Target: type II toxin-antitoxin system RelE/ParE family toxin.

Target sequence: MKPITFVGDSLDRLREFPEDARASAGHQPHQVQQGRLPDDWKPMTTIGQGVCEIRVREESGAFRVIYLATLPDAVLVLHAFRKKTQKTPQRDIDLARHRLSLWRS

Starting nanobody, numbered sequentially rather than by antibody convention: QVQLVESGGGLVQPGGSLRLSCAASGRGVNKYSINWVRQPPGKGLEWVSGISSSSKYKVYADSVEGRFTIIRDNDKKMVYLQMTSLKTEDTAVYYCAKDEFFFTGNPDYFESEGQGTQVTVSS

Predicted structure:
């Protein structure tokens, strides 16, 4: 099972989710640690190769967790946020990309 | 403030069974995920199992899956760990911890508040 690392304030962002979203948003990266896919995800190649977006939908709203799981020995959580529009805001994309670049340097 | 008290540990032989209890008190305790973590002799904390606030998600470490069952009763504010087919490798101090998530491999994300309960599996 791969260990998980939270970059920047990504864990604090997750902790701010409403209860129903927190439970789901914690379970999905846990599945990735076990070598499984999240229930609902898509590639986010604009952030970087191997970066994916977990999509969480609960009664409290829609949420996203941006992660990298192609590392041989880690799962890297780059960002987490509440989705307010259909498209992921450029601000959130840029933040995740910045955090990935810092991690690699 | 939330308080968690572990109980139910003891000495058992390999292949035996034991049920651990985690009694929770305090405001809002039913809104947290509860995890069992353990500390084997001379080693760091190891995540064992977790259960979400509504019991919608129950997760287990690979080493215990199929042998341990986590159970939550929010009316009684209790979480249990039913352990079967115990092995000497299961010897540890077991803690329950409140956290919002089911993460493994990084002990910095688990914050235990109780004294734990000792489980010893020995022939």
């Amino acid at each position: 099972m791969k260990p998980i690392t939270f970059v920047g304030d990504s864990l604090d962002r997750l902790r701010e989710f409403p209860e129903d979203a927190r439970a789901s948003a914690g379970h999905q990266p846990h599945q990735v640690q076990q070598g499984r896919l999240p229930d609902d995800w898509k590639p986010m190649t604009t952030i970087g190769q191997g970066v994916c977006e977990i999509r969480v939908r609960e009664e409290s709203g829609a949420f996203r967790v941006i992660y990298l799981a192609t590392l041989p020995d880690a799962v890297l959580v780059l960002h987490a946020f509440r989705k307010k529009t259909q498209k992921t805001p450029q601000r959130d994309i840029d933040l995740a990309r910045h955090r990935l670049s810092l991690w690699r340097s | 403030q939330v308080q968690l008290v572990e109980s139910g540990g003891g000495l058992v032989q390999p292949g035996g069974s034991l049920r651990l209890s985690c009694a929770a008190s305090g405001r809002g305790v039913n809104k947290y995920s509860i995890n069992w973590v353990r500390q084997p002799p001379g080693k760091g904390l190891e995540w064992v199992s977790g259960i979400s606030s509504s019991s919608k998600y129950k997760v287990y470490a690979d080493s215990v899956e199929g042998r341990f069952t986590i159970i939550r009763d929010n009316d009684k504010k209790m979480v249990y760990l039913q352990m079967t087919s115990l092995k000497t490798e299961d010897t540890a101090v077991y803690y329950c911890a409140k956290d919002e998530f089911f993460f493994t491999g990084n002990p910095d994300y688990f914050e235990s508040e109780g004294q734990g309960t000792q489980v010893t599996v020995s022939s």

Every structure and binding effect described here was computed, not measured.

## Step 1: Positions 30 and 104

The binder mutations Asn30→Ser + Thr104→Asp were predicted to be harmful. Asn30 had only grazed target Glu19, while Thr104 made a backbone hydrogen bond to target Gln33. The variant could not be placed reliably, so its contacts offered no explanation. The starting design remained the parent sequence.

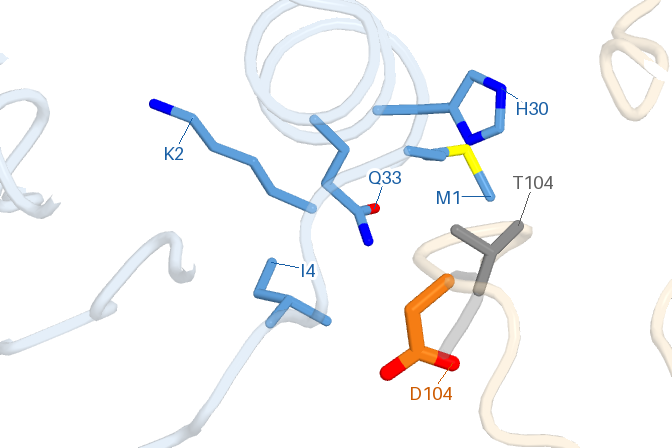
Thr104→Asp near target His30 and Gln33, with the old side chain gray, the new one orange and target residues blue. Here and below, any dashes link polar atoms that lie close in one sampled model; the discussion ignores those that don't recur across predictions.

## Step 2: Positions 57 and 104

Tyr57→Pro + Thr104→Gly was predicted to destabilize the complex severely. Tyr57 had rested against Ala23, Ser24 and His27 on a target helix. Proline removes that aromatic surface and restricts the backbone, but no dependable structure emerged, and the glycine may share the blame.

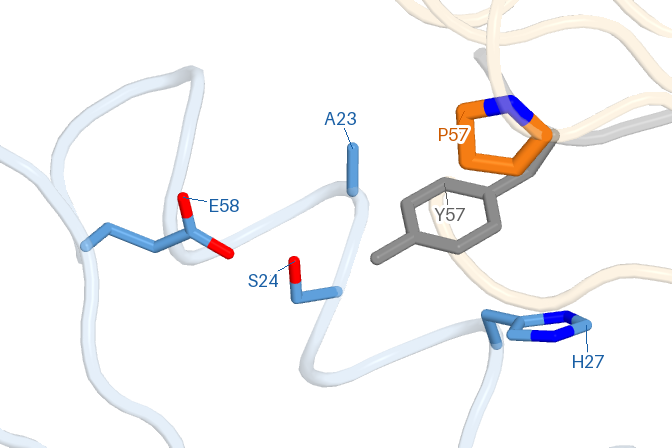
Tyr57→Pro beside target Ala23, Ser24 and His27.

## Step 3: Positions 104 and 109

With Thr104→Tyr + Tyr109→Ile, predicted affinity was lower. Tyr109 had covered the target's hydrophobic Phe6 and Leu11. The shorter isoleucine may not reach them, although the variant's placement was too uncertain to tell.

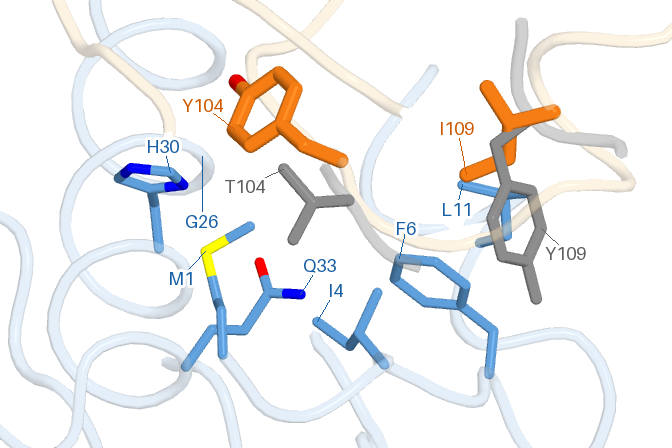
Thr104→Tyr + Tyr109→Ile with target Phe6, Leu11 and Gln33.

## Step 4: Positions 56 and 104

Lys56→Tyr + Thr104→Met was far inferior by the score. Lys56 had only brushed target Glu58, and Thr104 had bonded to target Gln33. Lost charge attraction or crowding by methionine could be responsible, but there was no reliable complex to check.

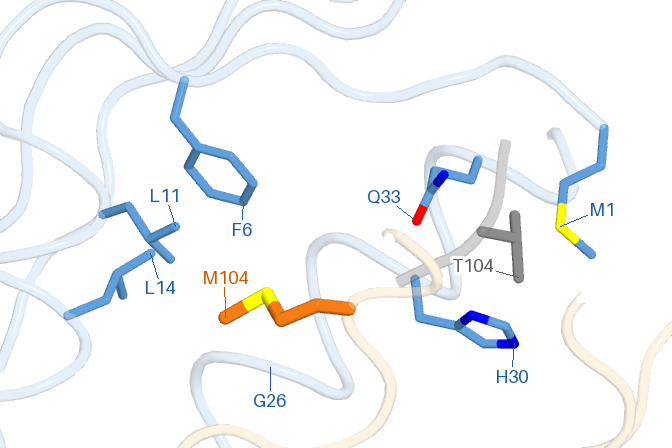
Thr104→Met laid onto the parent's pose, near target Phe6, His30 and Gln33.

## Step 5: Positions 101 and 103

Phe101→Leu + Phe103→Leu was predicted to be harmless, but brought no gain and was not kept. Leu101 retained target Leu11, Leu14 and Arg15, trading Gly26 for Arg22. Leu103 lost target Phe6 and just skimmed Gly26. A new salt bridge from binder Glu100 to target Arg15 may have offset that loss.

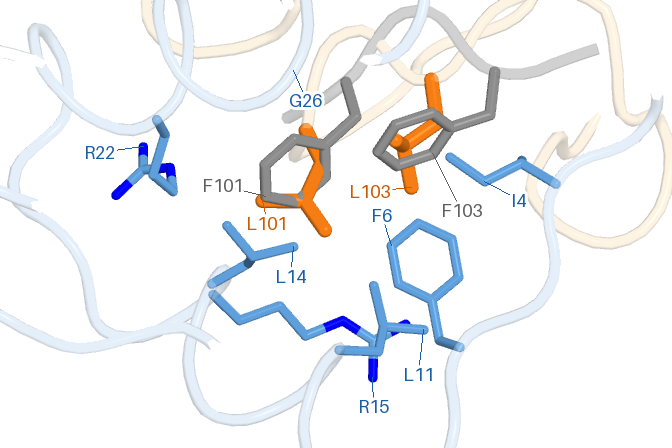
Phe101→Leu + Phe103→Leu among target Phe6, Leu11, Leu14 and Arg15.

## Step 6: Positions 101 and 106

Phe101→Tyr + Asn106→Gln was predicted to improve binding, and the variant became the parent sequence. Tyr101 kept target Leu11, Leu14 and Gly26, left Arg15, added Phe6 and Ala25, and hydrogen-bonded to the Ala25 backbone. Where Asn106 had hardly reached target Ile4, the longer glutamine lay against Pro3 and Ile4 and bonded to the Ile4 backbone. Both mutations thus found backbone partners for polar groups, and either could account for the gain.

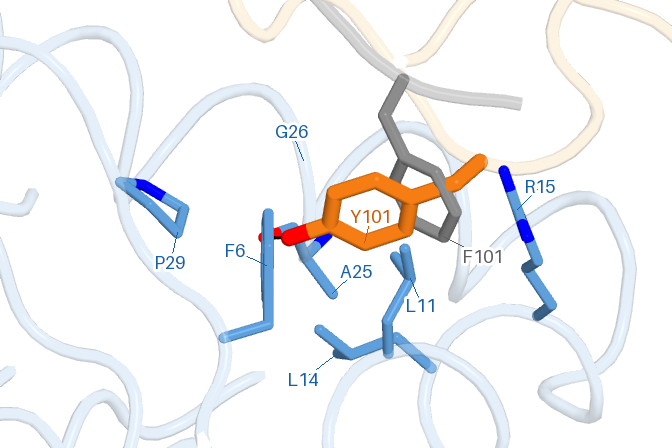
Phe101→Tyr with target Phe6, Leu11, Leu14 and Ala25.

## Step 7: Positions 53 and 101

Ser53→Lys + Tyr101→Phe was predicted to impair binding. Lys53 replaced serine's hydrogen bond to target Glu19 with a salt bridge, while Phe101 lost target Phe6 and the bond to Ala25. This suggested that the tyrosine hydroxyl mattered, though lysine may have carried its own cost.

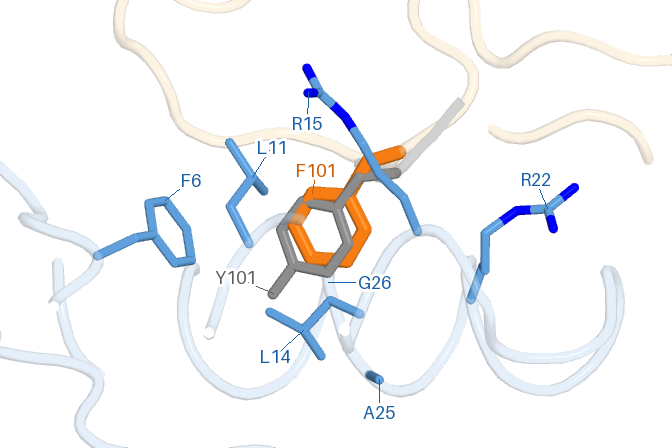
Tyr101→Phe near target Phe6, Leu14 and Ala25.

## Step 8: Positions 100 and 104

Glu100→Trp + Thr104→Phe was inferior by the score. Trp100 gave up a backbone hydrogen bond to target Arg22 and found no lasting partner. Phe104 kept target Ile4 and Gln33 but exchanged Phe6 for Gly26, Pro29 and His30. Binder Tyr101 lost target Phe6 and its Ala25 bond, so the added bulk may have displaced it.

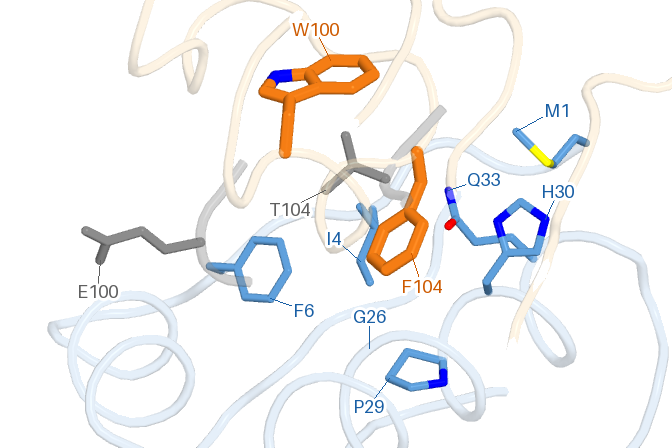
Glu100→Trp + Thr104→Phe with target Ile4, Pro29, His30 and Gln33.

## Step 9: Positions 101 and 109

Tyr101→Phe + Tyr109→Gly lowered predicted affinity. Phe101 again lacked target Phe6 and the Ala25 bond, and glycine left no side chain to meet target Phe6 and Leu11. Thinner coverage of this hydrophobic patch was the likely cost.

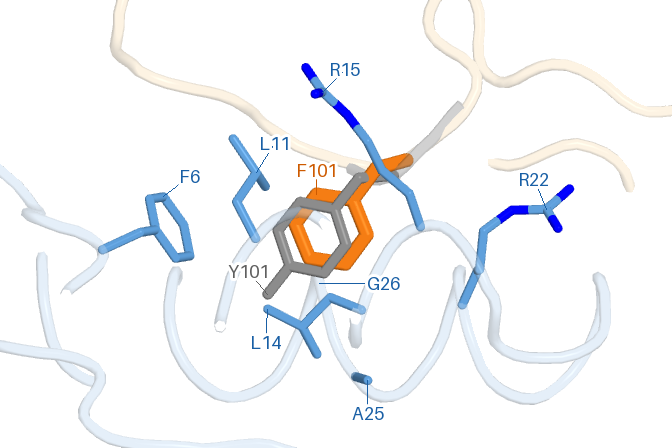
Tyr101→Phe beside target Leu11, Leu14, Arg22 and Ala25.

## Step 10: Positions 57 and 101

Tyr57→Val + Tyr101→Gly was predicted to be very harmful, and no convincing binding arrangement remained. The pair removed one ring from target Ala23, Ser24 and His27 and another from the patch around target Leu11 and Leu14, probably sacrificing too much buried surface.

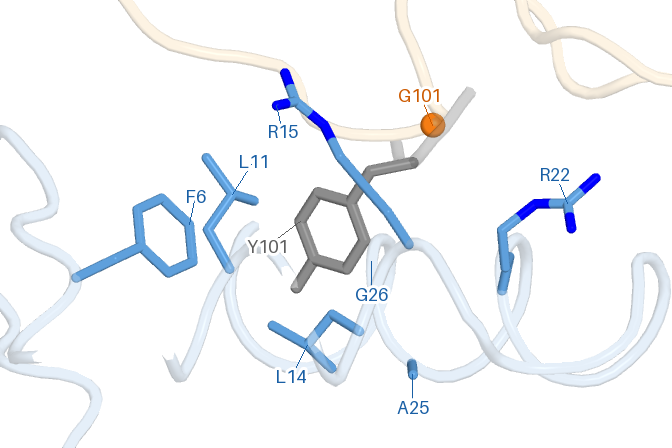
Tyr101→Gly laid onto the parent's pose, near target Leu11, Leu14 and Ala25.

## Step 11: Positions 105 and 109

Gly105→Ile + Tyr109→Trp was predicted to destabilize the complex. Gly105 had skimmed target Met1, whereas isoleucine held no steady contact. Trp109 left target Phe6 and Leu11 and only grazed Ile4. Binder Asp62 gained a salt bridge to target Arg36, but binder Tyr101 lost target Phe6, Leu14 and the Ala25 bond, suggesting that the larger residues shifted the loop.

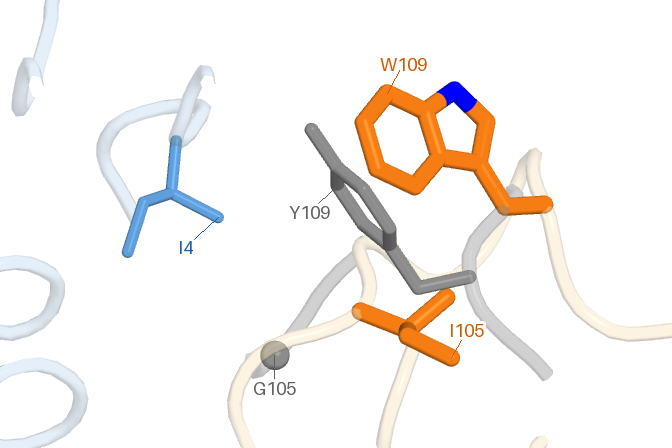
Gly105→Ile + Tyr109→Trp near target Ile4, with the old binder laid onto the new pose.

## Step 12: Positions 100 and 104

Glu100→Lys + Thr104→Ser was predicted to be helpful, and both mutations entered the parent sequence. Lys100 kept the backbone bond to target Arg22 and also lay against that residue. Ser104 gave up target Ile4 and Phe6, kept the Gln33 bond and added a hydrogen bond to His30.

Binder Tyr101 gained target Arg15 and Arg22, and binder Phe102 gained target Ala23. Since lysine and arginine share a charge, a closer fit of the loop seemed a likelier cause than attraction between them. Neither mutation was tested alone.

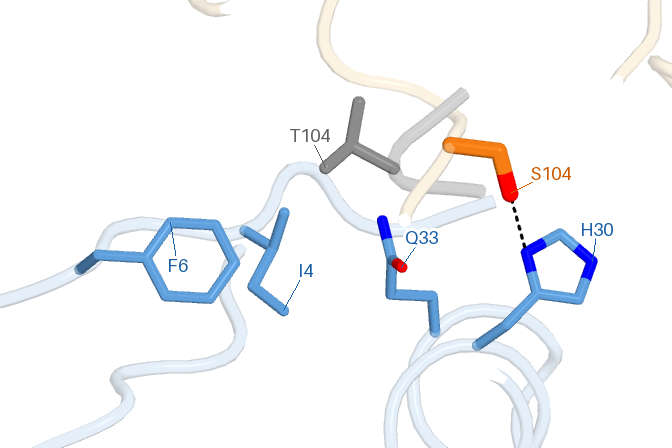
Thr104→Ser with target Ile4, Phe6, His30 and Gln33.

## Step 13: Positions 59 and 101

After Val59→Ser + Tyr101→Asp, predicted affinity was much lower. Ser59 kept valine's contact with target His30 and added hydrogen bonds to it and Gln34. Asp101, however, abandoned the hydrophobic patch for a salt bridge with target Arg22, and binder Phe102 and Phe103 lost target His27 and Phe6, respectively. The new polar bonds apparently could not replace the aromatic packing.

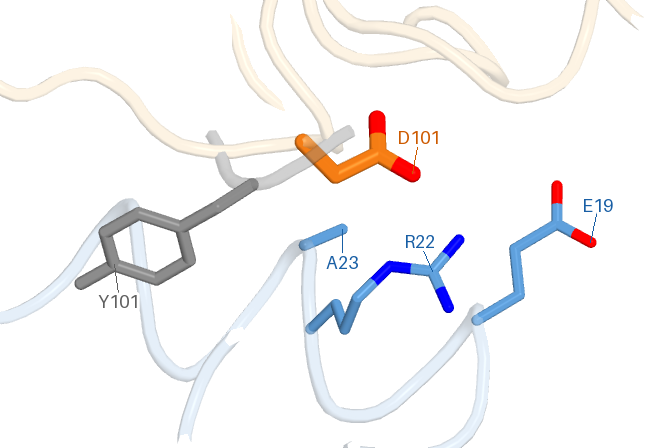
Tyr101→Asp near target Glu19, Arg22 and Ala23, with the old binder laid onto the new pose.

## Step 14: Positions 57 and 103

Tyr57→Thr + Phe103→Tyr was predicted to impair binding greatly. Threonine offers less surface to target Ala23, Ser24 and His27, and a hydroxyl at binder position 103 might sit poorly against target Phe6 and Leu11. Without a trustworthy structure, both remained conjectures.

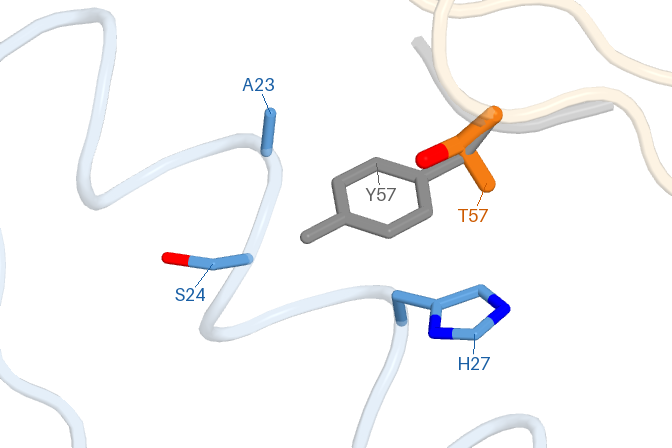
Tyr57→Thr laid onto the parent's pose, beside target Ala23, Ser24 and His27.

## Step 15: Positions 57 and 109

Tyr57→Arg + Tyr109→Phe was far inferior by the score, and the binder's position was left unresolved. Arginine replaced a flat ring with a flexible, charged chain. Tyr109 had by now acquired a hydrogen bond to the target's Phe6 backbone, which phenylalanine presumably could not keep.

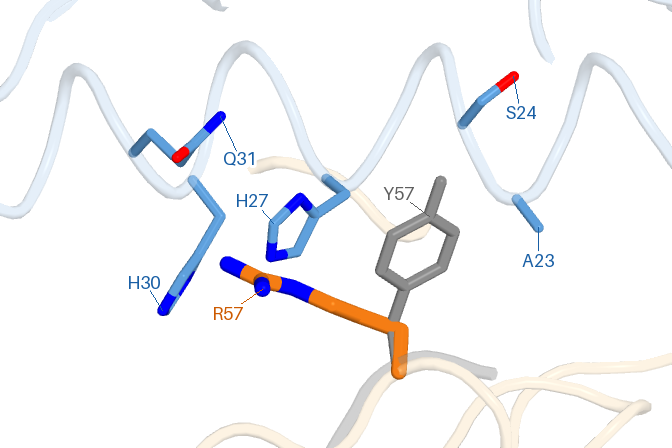
Tyr57→Arg laid onto the parent's pose, near target Ala23, Ser24 and His27.

## Step 16: Positions 53 and 99

Ser53→Arg + Asp99→Lys was predicted to destabilize the complex strongly. Ser53 had bonded to target Glu19, and Asp99 had formed a salt bridge with target Arg15. Reversing that charge plausibly caused repulsion, though no reliable model showed it.

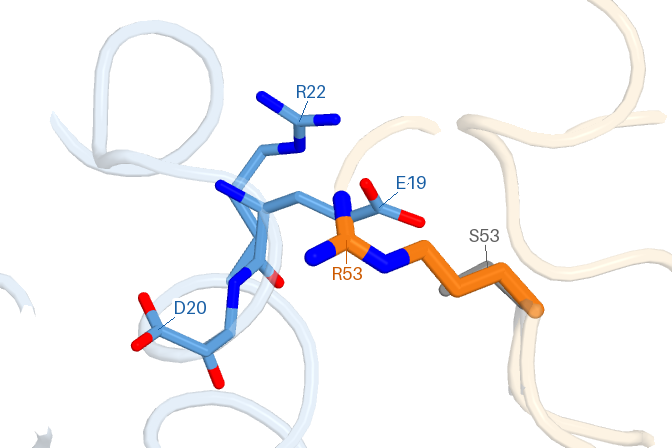
Ser53→Arg laid onto the parent's pose, near target Glu19, Asp20 and Arg22.

## Step 17: Positions 101 and 109

Tyr101→Phe + Tyr109→Gly, repeated on the newer parent sequence, was predicted to be very harmful. Phe101 stayed on the hydrophobic patch but lost target Arg15, Arg22 and the Ala25 bond. Gly109 lost target Phe6 and Leu11, and binder Phe102 and Phe103 also shed contacts. The penalty was larger than in step 9, perhaps because this parent had more to lose, including the bond to the target's Phe6 backbone.

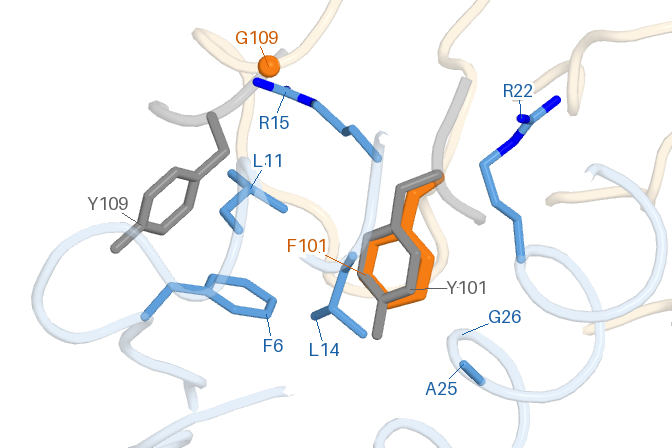
Tyr101→Phe + Tyr109→Gly with target Phe6, Leu11, Arg15 and Ala25.

## Step 18: Positions 57 and 100

Tyr57→His + Lys100→Asp gave much lower predicted affinity. His57 kept target Ala23 and His27 but lost Ser24. Asp100 left target Arg22 for a salt bridge with Arg15, while binder Asp99 lost its own, suggesting competition between the neighboring acids. Binder Tyr109 also lost its backbone bond, and a new salt bridge from binder Lys56 to target Glu58 evidently did not compensate.

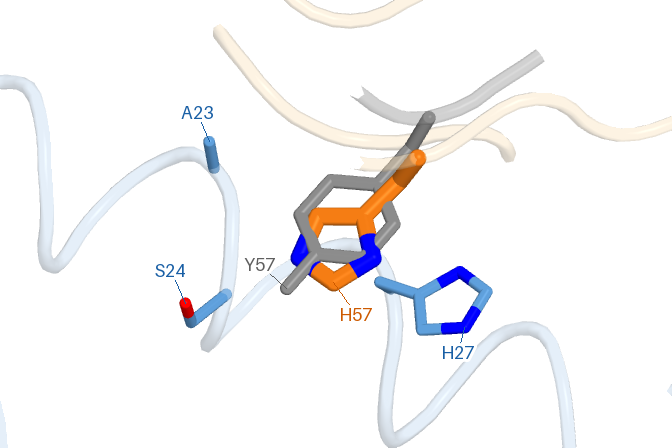
Tyr57→His beside target Ala23, Ser24 and His27.

## What this target favors

The best design came from step 12 and carried Glu100→Lys + Phe101→Tyr + Thr104→Ser + Asn106→Gln. It was far superior to the start by the score, with moderate confidence in its predicted interface.

Final sequence: QVQLVESGGGLVQPGGSLRLSCAASGRGVNKYSINWVRQPPGKGLEWVSGISSSSKYKVYADSVEGRFTIIRDNDKKMVYLQMTSLKTEDTAVYYCAKDKYFFSGQPDYFESEGQGTQVTVSS

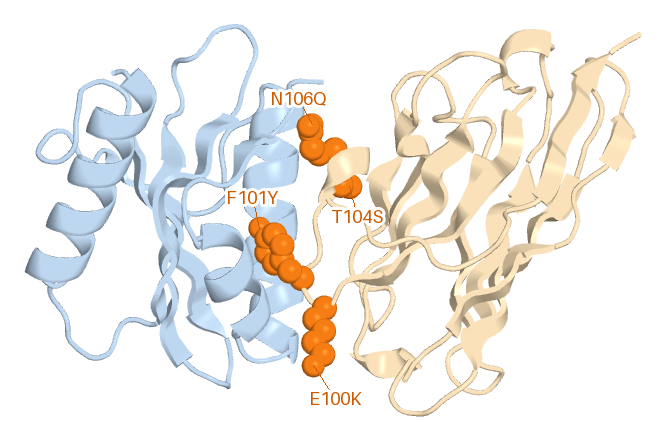
The final complex, with the target pale blue, the binder pale orange and side chains that differ from the start as orange spheres.

Because mutations always came in pairs, preferences at single positions are inferences. The predictions favored aromatic coverage of target Phe6, Leu11 and Leu14, centered on binder Tyr101 and supported by Phe103 and Tyr109. Leucines at 101 and 103 were tolerated in the starting design, but the tyrosines at 101 and 109 combined packing with hydrogen bonds to the target backbone. Binder Tyr57 and Phe102 covered the helix at target Ala23 and His27, while binder Trp47 and Val59 met target His30.

Around this core, the models favored an acid at binder position 99 for target Arg15, serine at 53 for target Glu19, lysine at 100 alongside target Arg22, and a small hydroxyl side chain at 104 for target His30. Binder Gln106 was carried forward, though it was not among the final interface contacts.

The predictions argued against replacing binder Tyr57, since every variant that did so fared far worse. They also disfavored pairs that put glycine or aspartate at 101, replaced Tyr109, reversed the charge at 99, or added bulk at 104 or 105. Extra salt bridges did not rescue variants that lost aromatic packing along with the tyrosines' hydrogen bonds.